Side-chain replacements in a nanobody against an archaeal nucleotidyl transferase domain

The target is a polymerase nucleotidyl transferase domain-containing protein from Archaea: MTVRQAILTGSRATGSYLEDSDVDLIIVSDDFSKMQLPERLRYLQKQWKSKIPLEAFGYTVDEFATLRRKSTYVKEAVRTGIVLVDRRTPTTS

The starting nanobody, numbered sequentially along its chain, is: QVQLQESGGGLVQAGGSLRLSCAASGGSISDYNVGWFRQAPGKEREFVAASYWIGGSTYYADSVRGRFTISRDNAKNTVYLEMNSLKPEDTAVYYCAAGDPGGTSVSRPRSYDFWGQGTQVTVSS

Backbone model:
């Protein structure tokens, strides 16, 4: 799948986590347009190889843009999260 | 803050149908994931159905799939649960819930910030 953005969020992004805390991820890809939301969650869980619990959502580019306006969770993730992947703006470096 | 109030519960014979309503005020359901949960006496609260904010996607517990339908009417600011082919084991208090549209698993009660008071559904054999 082509990942456009991946953002680590939650306590692990802010440094306030316990060692066993969930990993919270937002994954943005238009490949999700072919999947209903429950399928996206199952797909992401299957890709996750760690024993640490994953809490993740997959969104298309357009869905993510809307959620940045409507969702307190997504607004906070964009404000405080750690960008792990960003292919929206191929680097000039 | 959104406030939720369920209605439409009652007594119904097995095989019958019932539609629950969840009226919202103080906020718009178009801004939330919405869900229905139920709790029978002596049991933990159980997931029934959810409607994701995104695109009308829905998710159902295995025990109700094919019999229950969750829907929204944004103009009336109301969430519905249409229940068909009711069984005695569907007897419970049914709760409506709303949570952040970008939040996590909709089948977990912790994903919901706002809850109604509940409406009793009783299915006689």
């Amino acid at each position: 799948m082509t990942v456009r953005q991946a953002i680590l969020t939650g306590s692990r992004a802010t440094g306030s986590y316990l060692e066993d805390s969930d990993v919270d991820l937002i994954i943005v890809s238009d490949d999700f347009s072919k999947m209903q939301l429950p399928e996206r969650l199952r797909y992401l869980q299957k890709q996750w190889k760690s024993k640490i619990p994953l809490e993740a959502f997959g969104y298309t580019v357009d869905e993510f843009a809307t959620l940045r306006r409507k969702s307190t969770y997504v607004k906070e993730a964009v404000r405080t999260g750690i960008v792990l992947v960003d292919r929206r703006t191929p680097t000039t470096s | 803050q959104v406030q939720l109030q369920e209605s439409g519960g009652g007594l119904v014979q097995a095989g019958g149908s019932l539609r629950l309503s969840c009226a919202a005020s103080g906020g718009s359901i178009s801004d939330y994931n919405v869900g229905w949960f139920r709790q029978a006496p002596g049991k933990e609260r159980e997931f029934v159905a959810a409607s994701y904010w995104i695109g009308g996607s829905t998710y159902y517990a295995d025990s109700v799939r094919g019999r229950f339908t969750i829907s929204r009417d944004n103009a009336k600011n109301t969430v519905y649960l249409e229940m068909n082919s009711l069984k005695p084991e569907d007897t419970a208090v049914y709760y409506c819930a709303a949570g952040d549209p970008g939040g996590t698993s909709v089948s977990r009660p912790r994903s919901y910030d706002f809850w109604g008071q509940g409406t009793q559904v009783t299915v006689s054999s």

Nothing here is measured: every structure and every effect on binding comes from a prediction model.

The first variant is Asp100→Thr/Thr104→Trp, in the nanobody's CDR3. Asp100 hydrogen-bonds to target Ser71 and the backbone of Thr72 and Tyr73, while Thr104 grazes target Glu55 and Phe57. The pair is predicted to diminish binding sharply, and no reliable complex emerges. Threonine may be unable to replace the carboxylate's hydrogen bonds, or tryptophan may be too large.

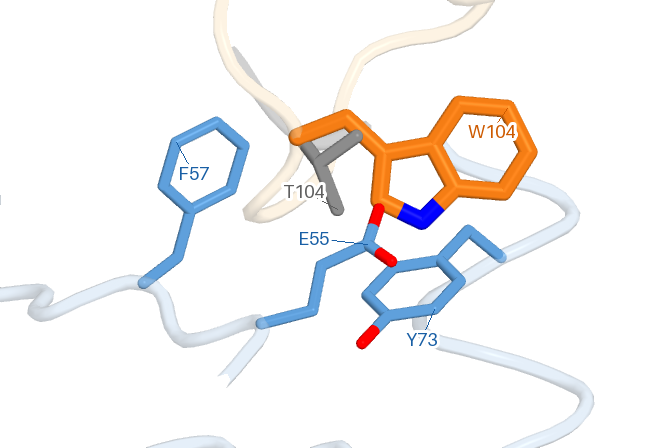
Thr104→Trp overlaid on the earlier pose, with the old side chain gray, the new one orange, and target Glu55, Phe57 and Tyr73 blue. Throughout, dashed lines are the polar contacts of just the one model drawn; the description keeps to bonds found in a majority of the models.

Ser105→Thr adds a methyl group to a CDR3 residue that brushes target Phe57. The variant ranks level with the start, which is kept. Thr105 hydrogen-bonds to target Glu55, and a backbone bond to target Tyr59 passes from nanobody Gly102 to Gly103, apparently for no net gain.

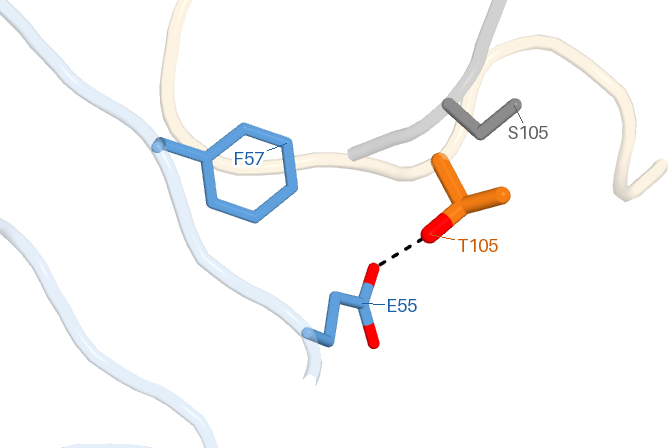
Ser105→Thr near target Glu55 and Phe57.

Next comes Tyr52→Gly/Ile54→Asn/Gly102→Trp. In CDR2, Tyr52 and Ile54 both rest on target Leu37, and Ile54 also meets target Tyr59 and Glu63. The Gly102 backbone bonds to that same tyrosine. This variant ranks far lower, with no dependable pose. Removing nonpolar surface from CDR2 and crowding CDR3 are both plausible causes.

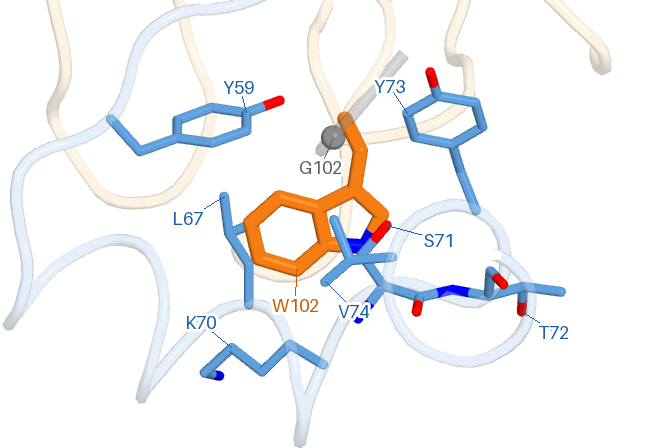
Gly102→Trp on the earlier pose, among target Tyr59, Leu67, Ser71 and Tyr73.

Tyr52→Leu puts an aliphatic side chain in place of the ring lying against target Leu37. Predicted binding is essentially unchanged, so the start remains the best design so far. Leu52 keeps the contact, suggesting that nonpolar bulk matters more here than the ring or its hydroxyl.

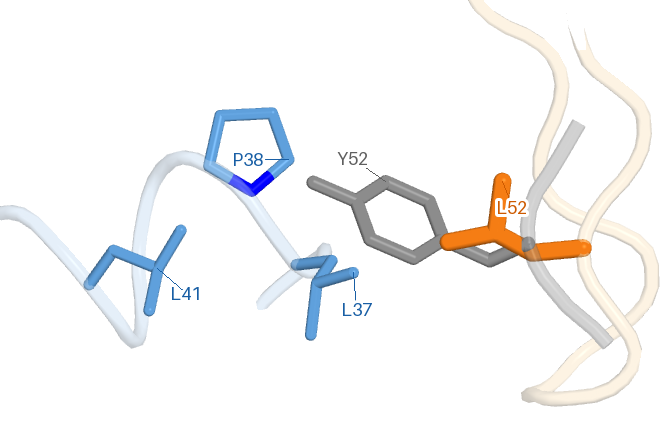
Tyr52→Leu beside target Leu37, Pro38 and Leu41.

In Tyr52→Asn/Ser57→Asp/Pro101→Tyr, two CDR2 residues change beside target Leu37, which Tyr52 covers and Ser57 only skims. Pro101, in CDR3, sits against target Leu67 and Ser71. The combination is predicted to diminish binding greatly and yields no credible complex. Polar groups may suit the leucine poorly, and tyrosine may not fit the proline's space.

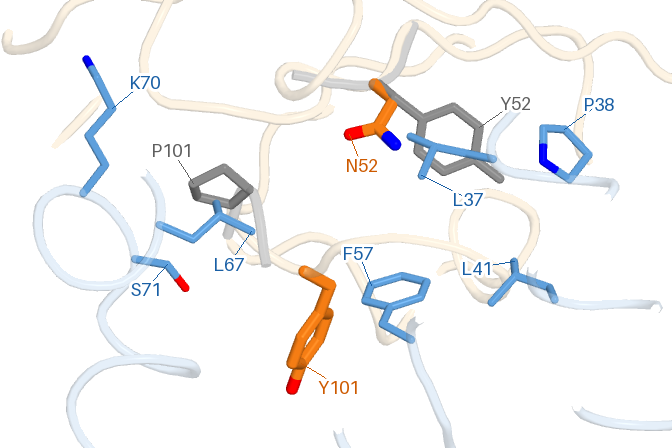
Pro101→Tyr and Tyr52→Asn on the earlier pose, with target Leu37, Leu67 and Ser71.

Ser30→Gln/Tyr59→Gly alters a CDR1 and a CDR2 residue, neither in steady contact with the target. The ranking hardly moves, and the replacements are not kept. Both new residues also stay clear of the target, which probably explains the indifference.

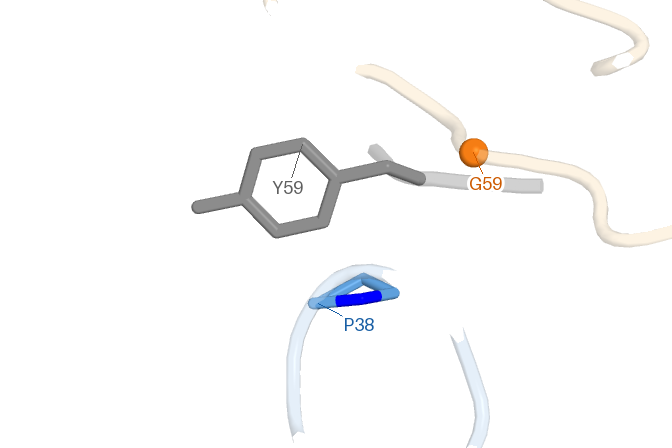
Nanobody Tyr59→Gly near target Pro38.

Tyr52→His/Asp100→Asn changes the ring on target Leu37 and the carboxylate that bonds to target Ser71, Thr72 and Tyr73. It ranks much lower, and its placement on the target is uncertain. Asparagine has nearly the shape of aspartate but trades a charged oxygen for a hydrogen-bond donor, a likely mismatch for backbone NH groups. The more polar histidine may contribute too.

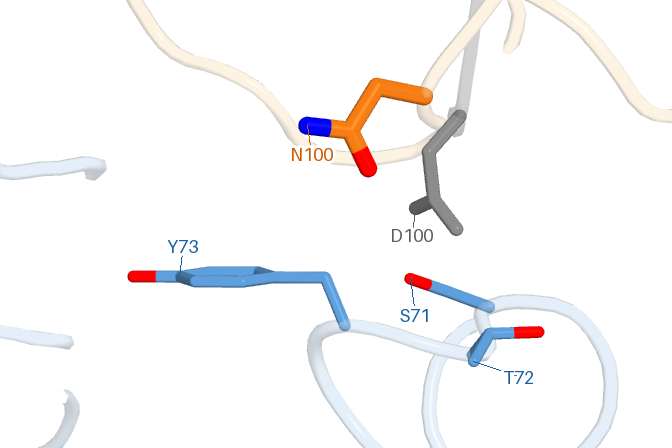
Asp100→Asn on the earlier pose, at target Ser71, Thr72 and Tyr73.

Trp53→Leu/Ile54→Leu/Thr104→Leu introduces leucine at three sites. In CDR2, Trp53 lies on target Thr66, Leu67 and Lys70, and Ile54 on target Leu37, Tyr59 and Glu63. Thr104 only just reaches target Glu55 and Phe57. The variant is predicted to boost binding and becomes the best design so far.

Leu53 makes only light contact, but Leu54 now spans target Tyr59, Glu63, Thr66 and Leu67, and Leu104 settles against Phe57. Target Lys70 gains a bond from the nanobody's Ser30 backbone and contact with Pro101, while Gly102 loses its bond to target Tyr59. Better nonpolar packing at 54 and 104 may outweigh the lost tryptophan, though no single replacement can be credited.

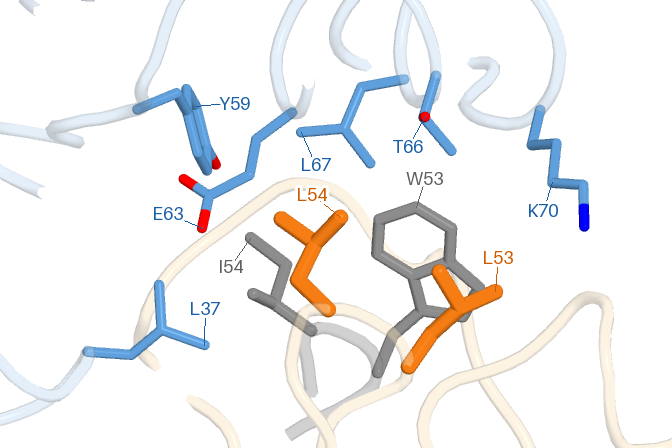
Ile54→Leu and Trp53→Leu along target Tyr59, Glu63, Thr66, Leu67 and Lys70.

On this three-leucine design, Tyr52→Glu/Tyr59→Arg places two charges in CDR2. Tyr52 currently covers target Leu37 and Pro38, and nanobody Tyr59 grazes Pro38. The variant ranks lower and is dropped. Glu52 scarcely reaches Leu37 and Arg59 finds no stable partner, consistent with a nonpolar patch that offers charges little.

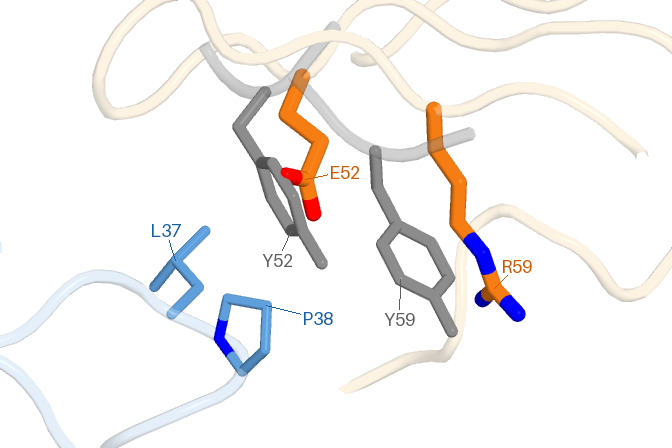
Tyr52→Glu and Tyr59→Arg near target Leu37 and Pro38.

Pro101→Gly/Leu104→Tyr replaces the proline against target Leu67, Lys70 and Ser71 and the leucine against target Phe57. The model predicts greatly diminished binding and cannot place the nanobody reliably. Glycine gives up both packing surface and backbone rigidity, and tyrosine could be too long for position 104.

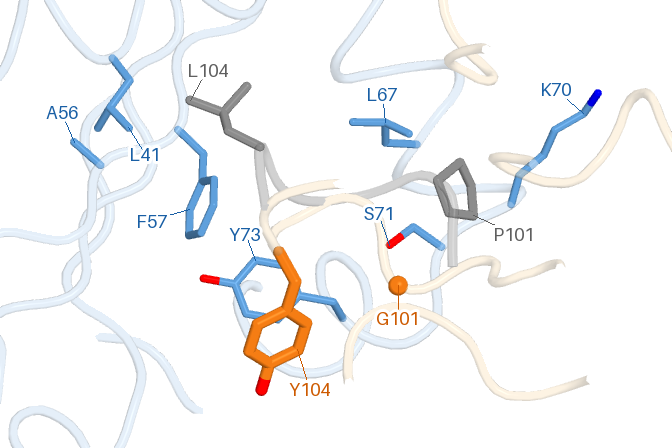
Leu104→Tyr and Pro101→Gly on the earlier pose, with target Phe57, Leu67, Lys70 and Ser71.

Ser30→Thr/Leu54→Tyr/Gly102→Thr involves all three CDRs. The backbones of Ser30 and Gly102 bond to target Lys70 and Ser71 respectively, and Leu54 contacts target Tyr59, Glu63, Thr66 and Leu67. The result ranks far lower, without a trustworthy pose. Position 102 may have no room for a side chain, as the earlier tryptophan variant also suggests, but the other replacements could be responsible.

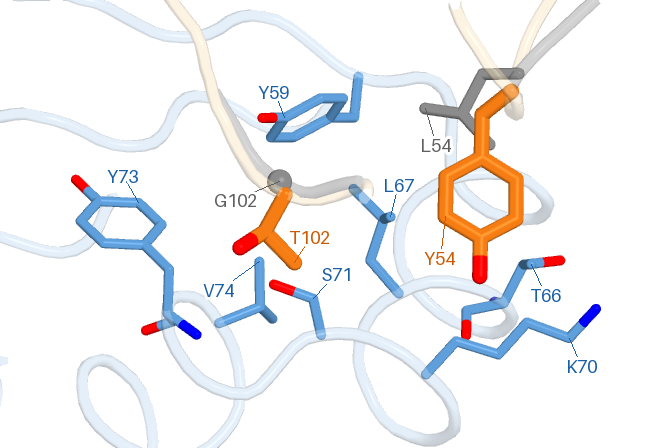
Leu54→Tyr and Gly102→Thr on the earlier pose, with target Tyr59, Thr66, Leu67 and Ser71.

Asp100→Tyr/Gly103→Trp/Leu104→Trp puts three aromatics into CDR3. Asp100 bonds to target Ser71, Thr72 and Tyr73, the Gly103 backbone bonds to target Tyr59, and Leu104 leans on target Phe57. This is predicted to diminish binding severely, and no convincing complex forms. The loop loses its carboxylate and probably takes on more bulk than the surface can accommodate.

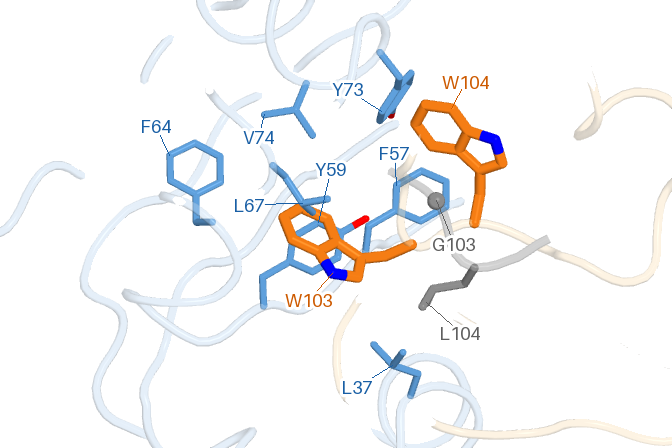
Leu104→Trp and Gly103→Trp on the earlier pose, near target Leu37, Phe57, Tyr59 and Tyr73.

Pro101→Ser changes only the residue nestled against target Leu67, Lys70 and Ser71. It ranks much lower and leaves the pose unresolved. Since this is a lone replacement, the loss traces to position 101, where the proline ring probably supplies a compact nonpolar contact and holds neighboring Asp100 in place. Losing it could also account for the results with tyrosine and glycine here.

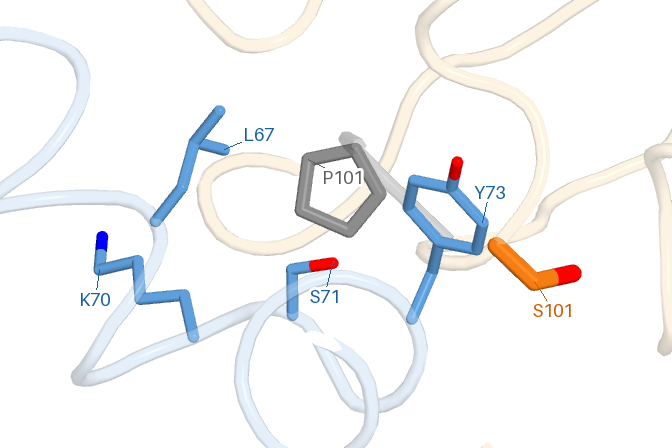
Pro101→Ser on the earlier pose, beside target Leu67, Lys70 and Ser71.

Asp31→Asn/Asp100→Ser neutralizes two acids. Asp31, in CDR1, forms a salt bridge with target Lys70, and Asp100 bonds to target Ser71, Thr72 and Tyr73. The pair is predicted to diminish binding steeply, with no well-defined complex. Asparagine cannot form the salt bridge and serine may be too short for the hydrogen bonds, so either could be the cause.

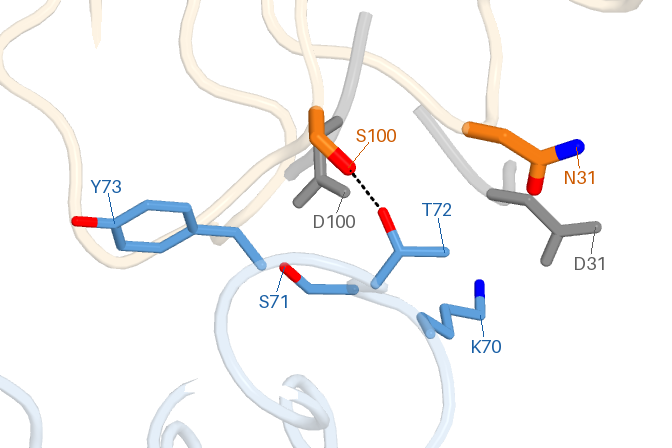
Asp100→Ser and Asp31→Asn with target Lys70, Ser71, Thr72 and Tyr73.

With Ser30→Arg/Tyr52→Asn/Leu104→Ile, the residues replaced are a serine whose backbone bonds to target Lys70, the tyrosine over target Leu37 and Pro38, and the leucine on target Phe57. This variant ranks lower, so the three-leucine design stands. Arg30 has no lasting contact, Asn52 retains only Leu37, Ile104 pulls back from Phe57, and nanobody Pro101 leaves Lys70. Several small losses probably add up.

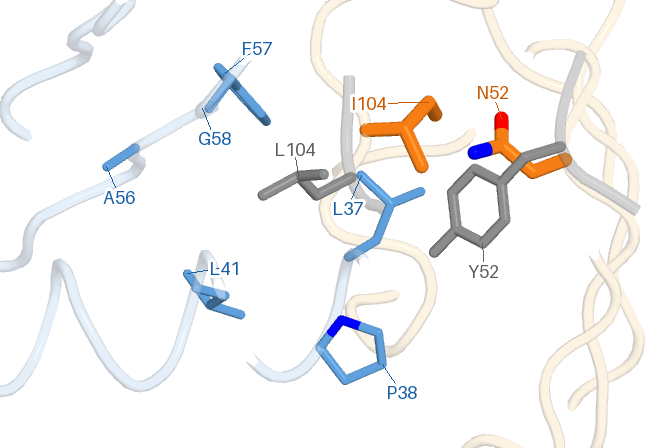
Leu104→Ile and Tyr52→Asn near target Leu37, Pro38, Leu41 and Phe57.

Leu53→Phe/Leu54→Phe enlarges two CDR2 side chains. Leu53 skims target Thr66 and Lys70, while Leu54 lies across target Tyr59, Glu63, Thr66 and Leu67. The variant ranks higher and takes over as the best design so far.

Phe53 recovers the original tryptophan's contacts with target Thr66, Leu67 and Lys70, and Phe54 meets target Leu37, Glu63, Thr66 and Leu67. In CDR3, Gly102 regains its bond to target Tyr59 and Ser105 packs against target Phe57, although nanobody Ser30 loses its bond to Lys70. The two flat rings likely cover the target's helix more fully than the leucines do.

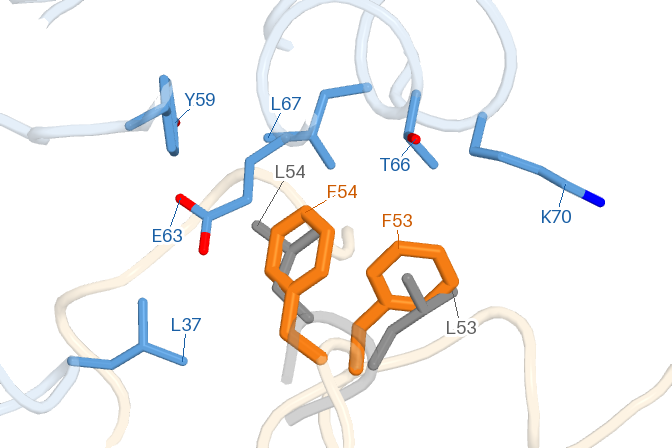
Leu54→Phe and Leu53→Phe against target Leu37, Glu63, Thr66, Leu67 and Lys70.

Asp31→Trp, made on the two-phenylalanine design, replaces the salt-bridge partner of target Lys70. A large drop in the ranking follows. Trp31 does lie against the lysine, but the charge pair is gone, and nanobody Phe53 and Pro101 both lose contact with Lys70. The aspartate may also hold the lysine where these two can pack against it.

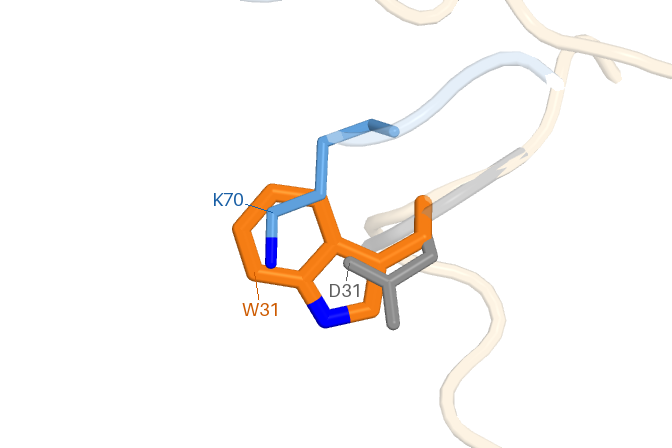
Asp31→Trp at target Lys70.

Asp31→Tyr/Tyr59→Asp/Arg108→Lys alters the salt bridge to target Lys70, the nanobody tyrosine now resting on target Pro38, and a CDR3 arginine paired with target Glu55. It is predicted to diminish binding greatly and is set aside. Lys108 keeps its salt bridge and Asp59 still meets Pro38, but Tyr31 hardly reaches Lys70. Nanobody Ser57 gains a bond to the target's Leu37 backbone, while nanobody Pro101, Leu104 and Ser105 lose contacts with target Lys70, Leu37 and Glu55 respectively. Given the tryptophan result, losing Asp31 is the likeliest cause.

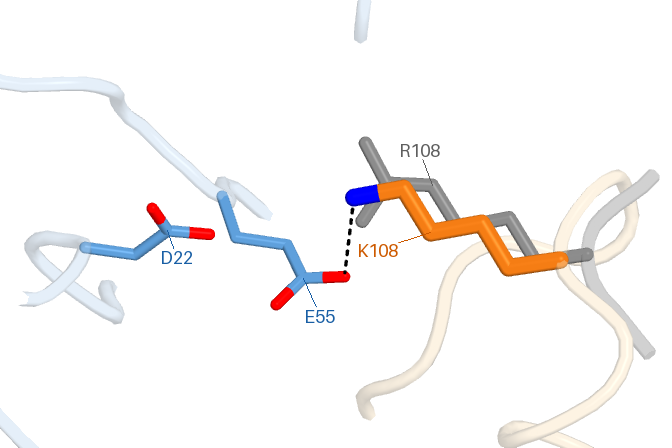
Arg108→Lys with target Asp22 and Glu55.

Gly103→Asn adds a side chain to a CDR3 residue that lightly touches target Phe57. The replacement is predicted to boost binding and is kept. Asn103 packs against the phenylalanine ring, so the gain probably comes from filling a small gap with a modest side chain.

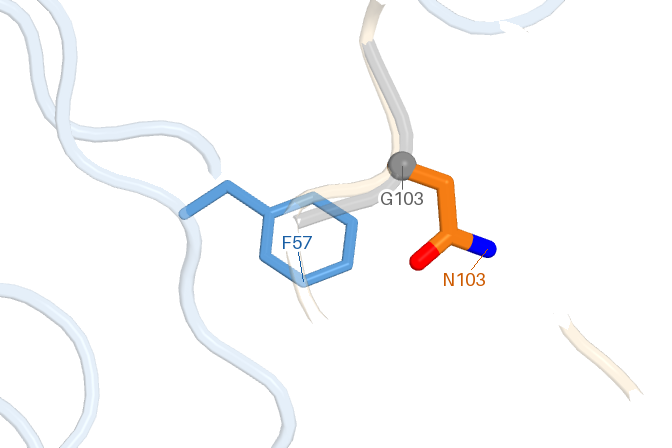
Gly103→Asn beside target Phe57.

This variant is the best overall. It carries Trp53→Phe/Ile54→Phe/Gly103→Asn/Thr104→Leu, ranks far higher than the start, and has a confidently predicted interface.

Its sequence is: QVQLQESGGGLVQAGGSLRLSCAASGGSISDYNVGWFRQAPGKEREFVAASYFFGGSTYYADSVRGRFTISRDNAKNTVYLEMNSLKPEDTAVYYCAAGDPGNLSVSRPRSYDFWGQGTQVTVSS

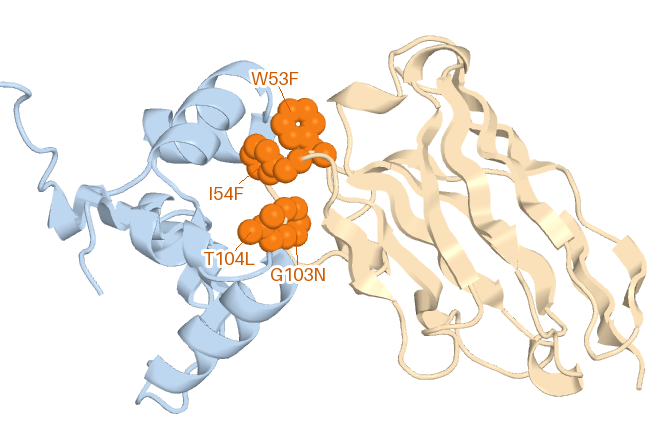
The final complex, with the target pale blue, the nanobody pale orange, and side chains that differ from the start as orange spheres.

The predictions favor a binder with acidic anchors around a nonpolar center. Asp31 should pair with target Lys70, and aromatic replacements there are disfavored. Asp100 should bond to target Ser71 and the Thr72 and Tyr73 backbone: every variant lacking it ranks far lower, though it is never replaced alone. Pro101 is favored against target Leu67, Lys70 and Ser71, and Gly102 is safest left in place. At 108, arginine or lysine can pair with target Glu55.

For packing, the predictions favor phenylalanines at 53 and 54 along the target helix from Glu63 to Lys70, and tyrosine or leucine at 52 over target Leu37. Around target Phe57 they favor medium-sized side chains, with Asn103 on the ring and Leu104 also reaching target Leu37, Leu41 and Tyr59. Polar residues at 52 and large aromatics from 100 through 104 are best avoided, although the evidence for both comes from combined replacements.